Researcher: How does a nanobody grip a mostly helical surface where phenylalanine and leucine lie among charges of both signs? That is the problem this bacterial nucleotidyltransferase poses.

The target sequence is: MTPDDDVPDLTAFESALSRLTDALAQSKSEWVRDASIQRFEFTIELAWKAVARFARREGIECVSPRQAFRAAFKLGWIEDDDVWLAMVEDRNFTSHTYNEGLAEQLYARLPRYQEAQSQLLERLRQLW

The starting nanobody is: QVQLVESGGGLVQAGGSLRLSCAASGFTISLSFGYWYRQAPGKEREWVASIIVRTGFTEYADSVKGRFTISRDNAKNTVYLQMNSLKPEDTAVYYCNVSGDRSYWGQGTQVTVSA

Structure prediction before any mutation:
């Protein structure tokens, strides 16, 4: 039995986002920064899969994070696709290039990203 | 053809251990995210553990933290779940998910923990 039709439910996205939030509430350290960045990577992965599931119900097929967040913008689920596309860019950089300077810059952006992700989660809950 | 095959499930007594494997073929897992989920009869599927294959960074559901360990072996193109101190409540079908630009699921492997 393949659960191919079962994209991750909102519980997985909610849990990942809660863990990112917990990390961002800690005093800054290299450990907290690196954990926050890796938790962010989970949140983006789970966010776009959740959006893709909801978009499919609207007849829109999304096979990438960029497609998913552009669809979310067109459907009115997010207000600013620029911040979401920036999140995708940041996640892509952490997968291919990682250094202390990029880590510091990304960490500084995470509070804004967490807020946007919280708003999306709340919107998707209302659509369920 | 792309395939994920779970193995290592079975019947075990409470307090015992099992190691689940999720072998990928048709693609390389190194830039993927690895996940284990489980579904008990009559319950919704629940997330168990996650790994960023590239870095080895892991996260666990509270119910399994300290007892389960997710890992990977890039040379074998495989994600693992080491389950220790098993409880009857861990009885479920366990599903592997490997995800990146595309998401792939295995067929599941049954784990049954007897009292």
């Amino acid at each position: 039995m393949t659960p191919d039709d079962d994209v991750p439910d909102l519980t997985a996205f909610e849990s990942a986002l809660s863990r990112l939030t917990d990390a961002l509430a800690q005093s800054k350290s290299e450990w907290v920064r690196d954990a926050s960045i890796q938790r962010f990577e989970f949140t983006i992965e789970l966010a776009w899969k959740a959006v893709a599931r909801f978009a499919r119900r609207e007849g829109i097929e999304c096979v990438s994070p960029r497609q998913a967040f552009r669809a979310a913008f067109k459907l009115g689920w997010i207000e600013d696709d620029d911040v979401w596309l920036a999140m995708v860019e940041d996640r892509n950089f952490t997968s291919h290039t990682y250094n202390e300077g990029l880590a510091e810059q990304l960490y500084a952006r995470l509070p804004r990203y967490q807020e946007a992700q919280s708003q999306l989660l709340e919107r998707l809950r209302q659509l369920w | 053809q792309v395939q994920l095959v779970e193995s290592g499930g079975g019947l075990v007594q409470a307090g015992g251990s099992l190691r689940l494997s999720c072998a990928a073929s048709g693609f390389t897992i190194s830039l993927s995210f690895g996940y284990w989920y489980r579904q008990a009869p009559g319950k919704e599927r629940e997330w168990v553990a996650s790994i960023i294959v590239r870095t080895g960074f892991t996260e666990y559901a509270d119910s399994v933290k300290g007892r389960f360990t997710i890992s990977r072996d890039n040379a074998k193109n495989t994600v693992y779940l080491q389950m220790n101190s098993l409880k009857p409540e861990d009885t479920a079908v366990y599903y592997c998910n490997v995800s990146g630009d595309r998401s792939y699921w295995g067929q599941g492997t049954q784990v049954t923990v007897s009292a």

Modeller: It has to cover the greasy side chains while giving nearby charges suitable partners. Every structure and binding effect here is computed, and none is measured. Numbering runs sequentially along each chain, without an antibody scheme. Each candidate is compared with the incumbent, the best design so far.

Researcher: Is S50N+E59D tolerated without loss of affinity?

Modeller: No, predicted affinity falls sharply, and no reliable pose emerges. In the incumbent's CDR2, Ser50 rests against target Phe42, while Glu59 forms salt bridges with target Arg19 and Arg39. Aspartate keeps the charge but may be too short to reach both, and asparagine may crowd the ring.

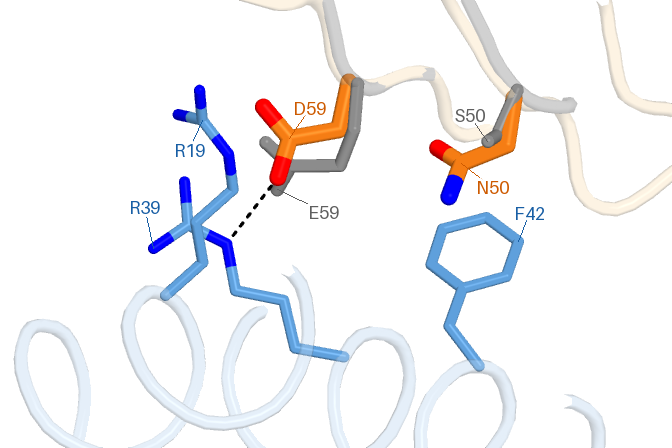
S50N+E59D near target Arg19, Arg39 and Phe42, with old side chains gray, new ones orange and target residues blue. Throughout, dashed lines are the polar contacts of just the one model drawn; the text follows the consensus of the predictions, so the two can differ.

Researcher: Verdict on I52P+N97P?

Modeller: Strongly detrimental in the prediction, with no trustworthy placement. CDR2's Ile52 normally lies against target Gln38, Glu41 and Phe42, and CDR3's Asn97 hydrogen-bonds to target Lys49. Proline cannot supply that side-chain bond, and its constrained backbone could distort either loop.

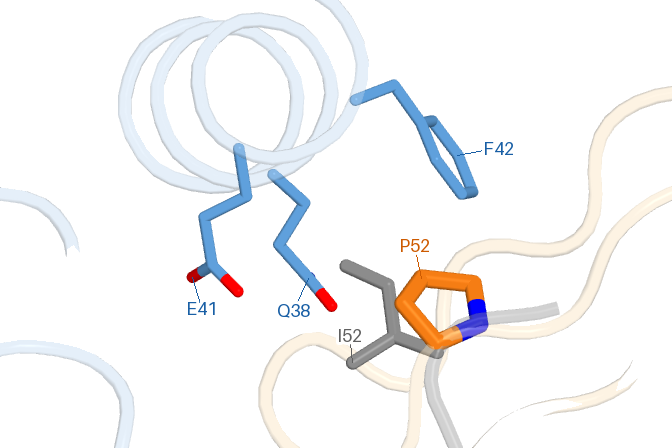
I52P laid onto the incumbent's pose, beside target Gln38, Glu41 and Phe42.

Researcher: Does I52S+T55Q weaken the hold on the target?

Modeller: Yes, the modelled hold is much weaker and the pose uncertain. Serine offers little of Ile52's hydrocarbon surface. Its CDR2 neighbour Thr55 hydrogen-bonds to target Gln38, and the longer glutamine may overshoot that partner.

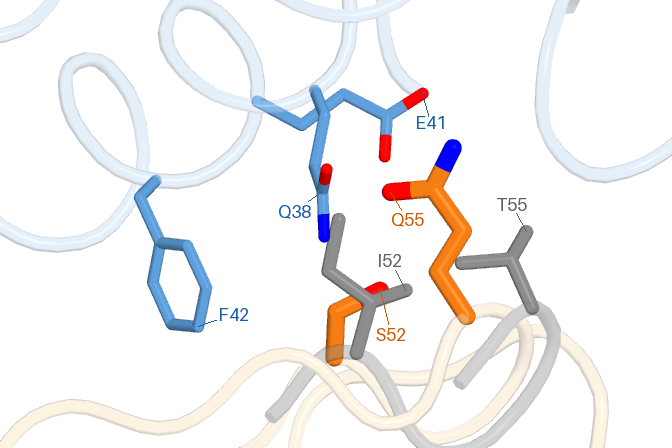
I52S+T55Q near target Gln38, Glu41 and Phe42.

Researcher: Would Y35N+F57N count as affinity-maturing?

Modeller: No, computed affinity erodes badly, leaving no dependable pose. CDR1's Tyr35 touches target Leu46, and CDR2's Phe57 spreads over target Ala35, Gln38, Arg39 and Phe42. Two small amides probably leave that surface poorly covered.

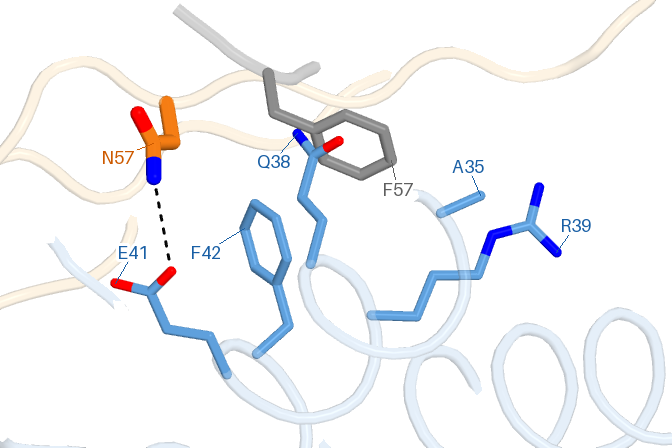
F57N beside target Ala35, Gln38, Arg39 and Phe42.

Researcher: Does affinity survive F33H+R54H?

Modeller: No, the predicted loss is large and the placement unresolved. CDR1's Phe33 contacts target Glu41, Phe42, Glu45 and Arg91. CDR2's Arg54 forms a salt bridge with target Glu41 and a hydrogen bond to the Thr94 backbone. Shorter, mostly neutral histidine is unlikely to replace those bonds, though either change could be responsible.

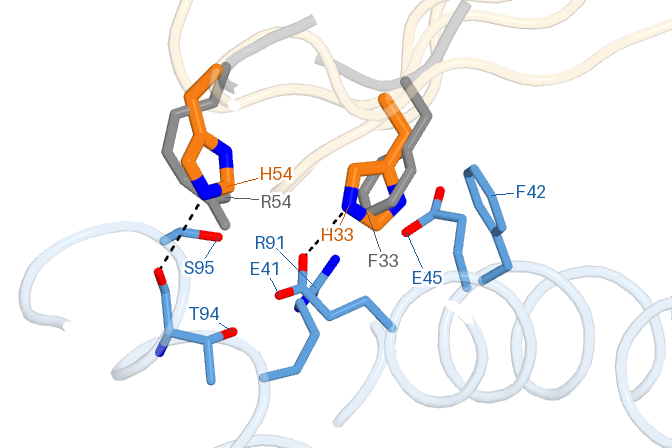
F33H+R54H near target Glu41, Phe42, Glu45, Arg91 and Thr94.

Researcher: What is the verdict on L31Q+Y35W?

Modeller: Beneficial by prediction, so this becomes the incumbent. In CDR1, Trp35 reaches target Phe42 and Glu45 as well as Leu46, which tyrosine already touched. Position 31 stays peripheral: leucine grazes target Ser95 and His96, glutamine only Ser95. Binder Arg102 also gains contact with target Val63. The broader ring is a plausible explanation, but neither change is tested alone.

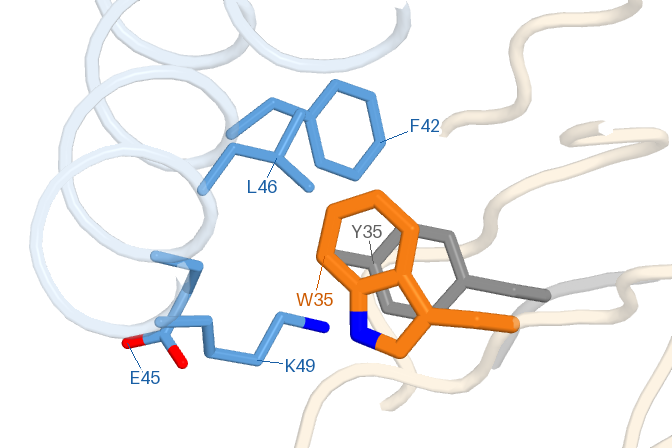
Y35W beside target Phe42, Glu45 and Leu46.

Researcher: Does Q31D+R54A loosen the grip?

Modeller: Yes, the predicted grip is far looser, with no credible pose. Binder Gln31 has little contact to lose, but alanine cannot make Arg54's side-chain bonds around target Glu41, Thr94 and Ser95. The pair also shifts the binder toward negative charge, which may sit poorly near that glutamate.

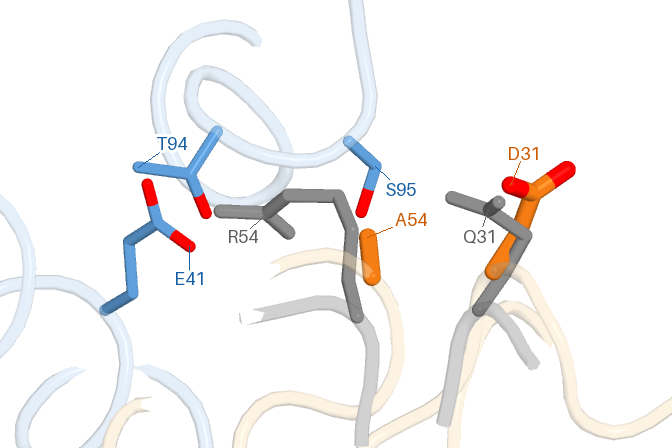
Q31D+R54A near target Glu41, Thr94 and Ser95.

Researcher: Does S50M+F57S mature affinity?

Modeller: No, modelled affinity drops steeply. Met50 still meets target Phe42, but Ser57 merely brushes Gln38 where phenylalanine covered Gln38, Arg39 and Phe42. Binder Phe33 loses Phe42, and binder Ile52 and Thr55 lose Gln38. New contacts with target Val63, Ser95 and His96 apparently cannot compensate for the thinned central packing.

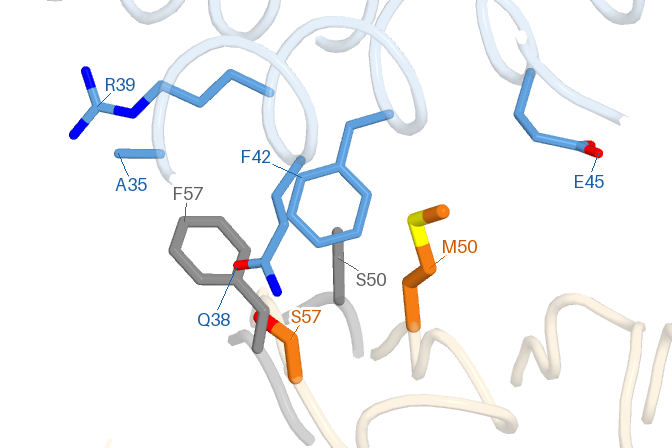
S50M+F57S near target Gln38, Arg39 and Phe42.

Researcher: Is R54L+G100K tolerated?

Modeller: No, some predicted affinity is lost. Leu54 still touches target Ser95 but gives up the Glu41 salt bridge and arginine's hydrogen bonds, which probably explains the decline. In CDR3, Lys100 only keeps the backbone bond to target Arg91 that glycine already makes. Binder Arg102 also leaves target Val63.

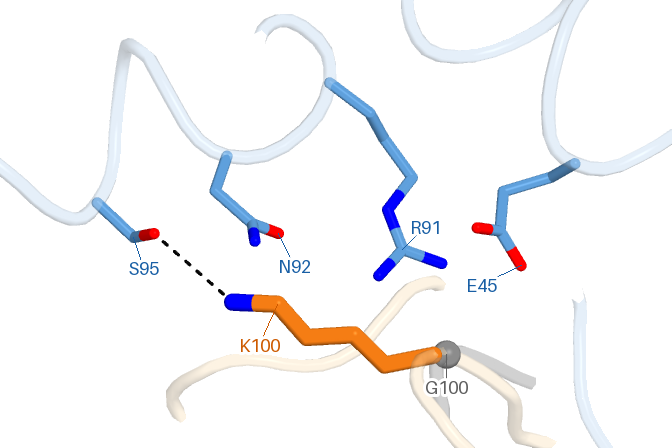
G100K beside target Glu45, Arg91, Asn92 and Ser95.

Researcher: Verdict on F57Y+D101E?

Modeller: Heavily detrimental, as computed. Tyr57 retains the ring's packing and adds a hydrogen bond to target Arg39. In CDR3, however, Asp101's salt bridge to target Arg91 disappears, and Glu101 only skims target Val63, Ser64, Pro65 and Asn92. Binder Arg102 loses Val63 too. The broken bridge is the likelier cause, suggesting that length matters as well as charge.

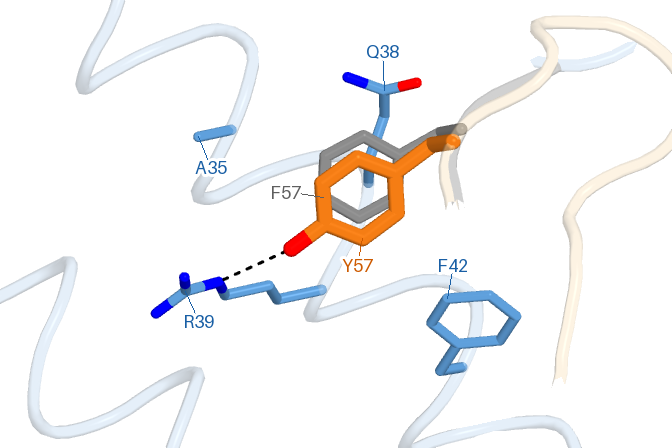
F57Y beside target Ala35, Gln38, Arg39 and Phe42.

Researcher: Does F33N+G100R reduce the hold?

Modeller: No, the predicted hold becomes firmer, and this is the new incumbent, still carrying Gln31 and Trp35. Asn33 keeps only target Phe42 from phenylalanine's contacts, and binder Arg102 loses target Val63. But Arg100 keeps the backbone bond to target Arg91, packs against that residue, and adds hydrogen bonds to its backbone, Asn92 and Ser95. That network may outweigh having two positive charges close together, although Asn33's share is unknown.

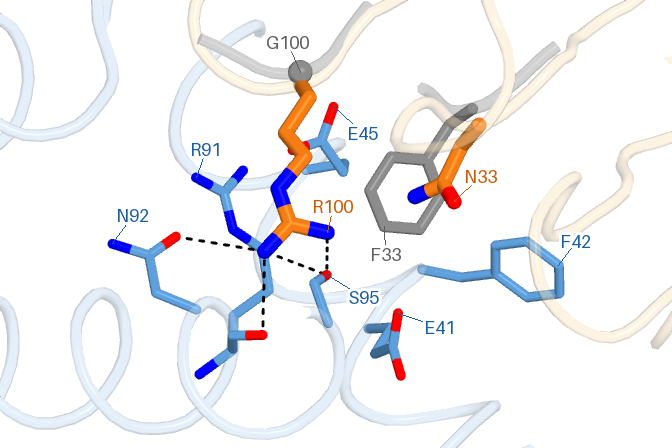
F33N+G100R near target Phe42, Arg91, Asn92 and Ser95.

Researcher: Would F57R+D101W be an affinity-maturing pair?

Modeller: No, expected affinity erodes severely, and no convincing pose remains. Arginine would put positive charge where binder Phe57 lies against target Arg39. Tryptophan removes the acid that pairs with target Arg91 and that may also offset binder Arg100.

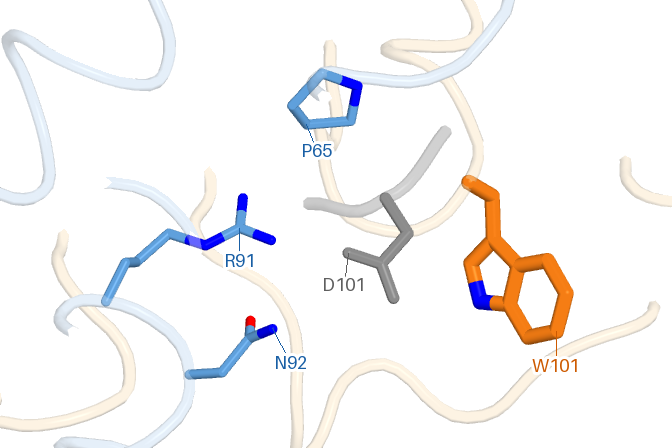
D101W laid onto the incumbent's pose, beside target Pro65, Arg91 and Asn92.

Researcher: Can the binder take R54L+F57L without losing affinity?

Modeller: No, the computed loss is large and the pose doubtful. Leu54 again cannot pair with target Glu41. Leu57 stays hydrophobic, but probably lacks the flat face that phenylalanine presents to target Arg39 and Phe42.

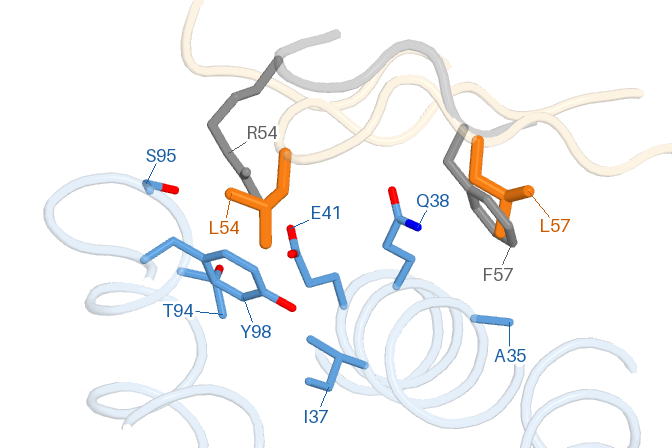
R54L+F57L laid onto the incumbent's pose, near target Ala35, Gln38, Glu41 and Thr94.

Researcher: And the verdict on N33L+S50W?

Modeller: Very detrimental in the model, with no settled placement. Binder Asn33 and Ser50 both touch target Phe42. Position 33 has accommodated a large ring before, so crowding by tryptophan at 50 seems likelier than leucine's size.

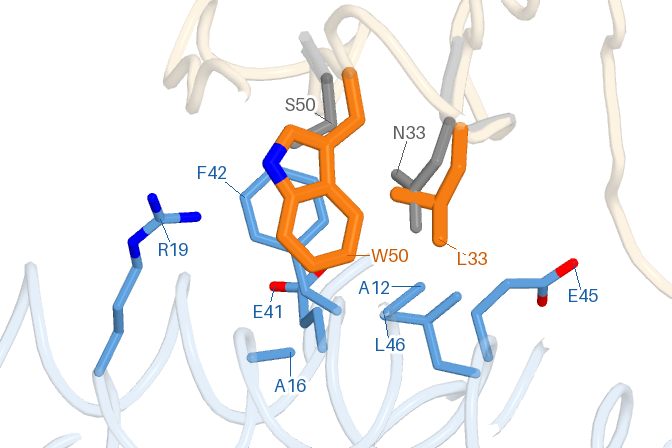
N33L+S50W near target Arg19, Phe42, Glu45 and Leu46.

Researcher: Does I52L+D101Q weaken the grip?

Modeller: Yes, the predicted grip weakens greatly, without a reliable pose. Leucine branches differently from binder Ile52 and may fit less well against target Gln38, Glu41 and Phe42. Neutral glutamine cannot form Asp101's salt bridge to target Arg91, so the loss cannot be pinned on shape alone.

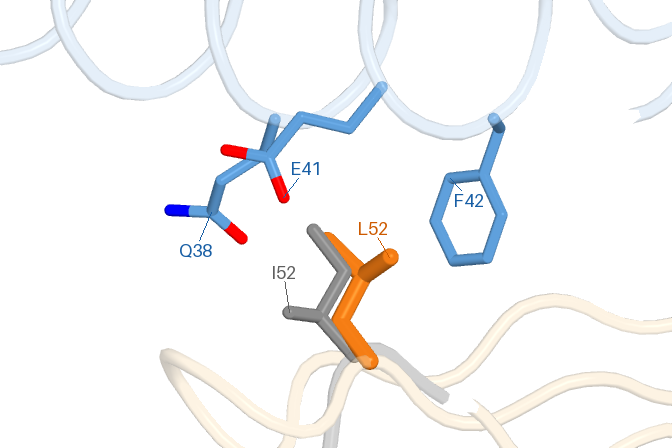
I52L beside target Gln38, Glu41 and Phe42.

Researcher: Does I51L+R54I mature affinity?

Modeller: No, modelled affinity falls a long way, and placement is unclear. CDR2's Ile51 hardly reaches target Phe42, so any effect there may be on the binder's own structure. Isoleucine at 54 offers nothing polar to target Glu41 or the Thr94 backbone.

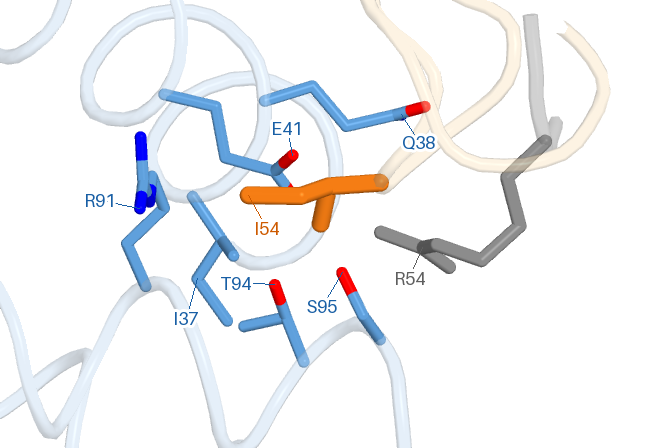
R54I laid onto the incumbent's pose, beside target Glu41, Thr94 and Ser95.

Researcher: Is affinity preserved with F57M+S103N?

Modeller: No, predicted affinity drops sharply, with no trustworthy pose. Flexible methionine may not reproduce binder Phe57's broad packing. CDR3's Ser103 sits against target Trp48, where a larger amide might not fit. The incumbent's contacts cannot tell those explanations apart.

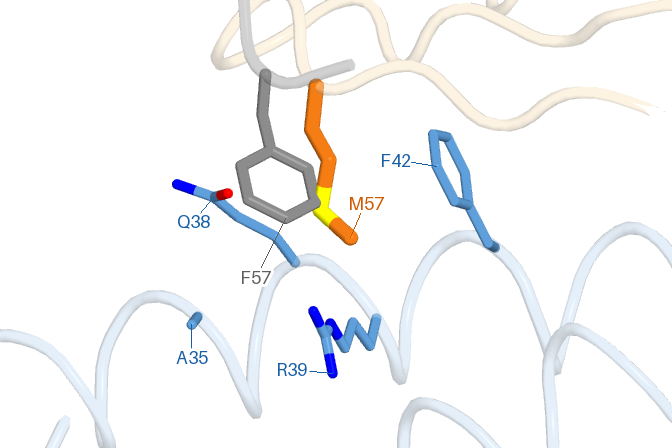
F57M beside target Ala35, Gln38, Arg39 and Phe42.

Researcher: Verdict on S99R+D101Y?

Modeller: Strongly detrimental by prediction, and the pose is unresolved. CDR3's Ser99 hydrogen-bonds to target Glu45 and Lys49. Arginine could suit the glutamate, but brings bulk and like charge near the lysine. Tyrosine removes Asp101's pairing with target Arg91.

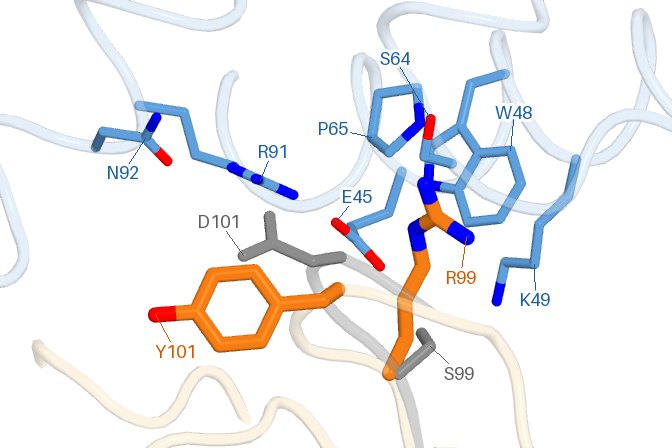
S99R+D101Y laid onto the incumbent's pose, near target Glu45, Lys49 and Arg91.

Researcher: Which design is best overall?

Modeller: The one carrying L31Q+F33N+Y35W+G100R. Its predicted binding is far better than the starting nanobody's, though confidence in the interface is only moderate.

Its sequence is: QVQLVESGGGLVQAGGSLRLSCAASGFTISQSNGWWYRQAPGKEREWVASIIVRTGFTEYADSVKGRFTISRDNAKNTVYLQMNSLKPEDTAVYYCNVSRDRSYWGQGTQVTVSA

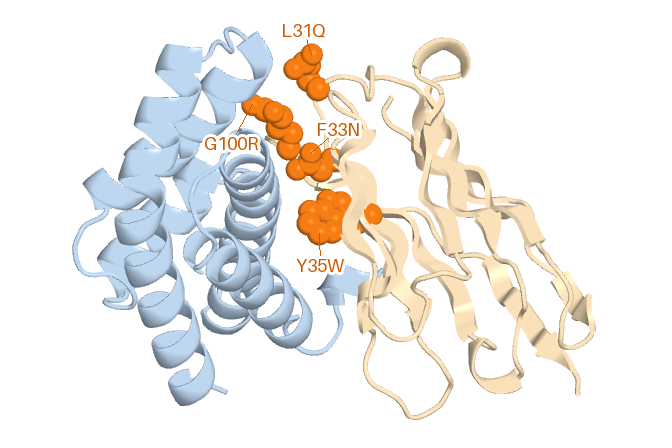
The final complex, with the target pale blue, the binder pale orange and side chains that differ from the start shown as orange spheres.

Researcher: What does this target want from a binder?

Modeller: The predictions favor close packing around target Phe42, from binder Trp35, Ile52, a flat ring at 57 and a small serine at 50. Asparagine is enough at 33, at least alongside Arg100.

Around that patch they favor polar partners with the right reach: binder Arg54 for target Glu41, Glu59 for Arg19 and Arg39, Asp101 for Arg91, Thr55 for Gln38, and Asn97 and Ser99 for Lys49, with Ser99 also serving Glu45. Binder Arg100 adds hydrogen bonds along target Arg91, Asn92 and Ser95 that lysine does not. In the framework, binder Trp47 and Asp62 meet target Arg19, while Arg45, Tyr95 and Trp105 meet target Pro3.

Because changes come in pairs, these individual preferences remain inferences. On that footing, the predictions disfavor bulk at binder position 50, prolines at 52 and 97, losing the ring at 57, removing Arg54 or Asp101, and assuming that one acid can stand in for another.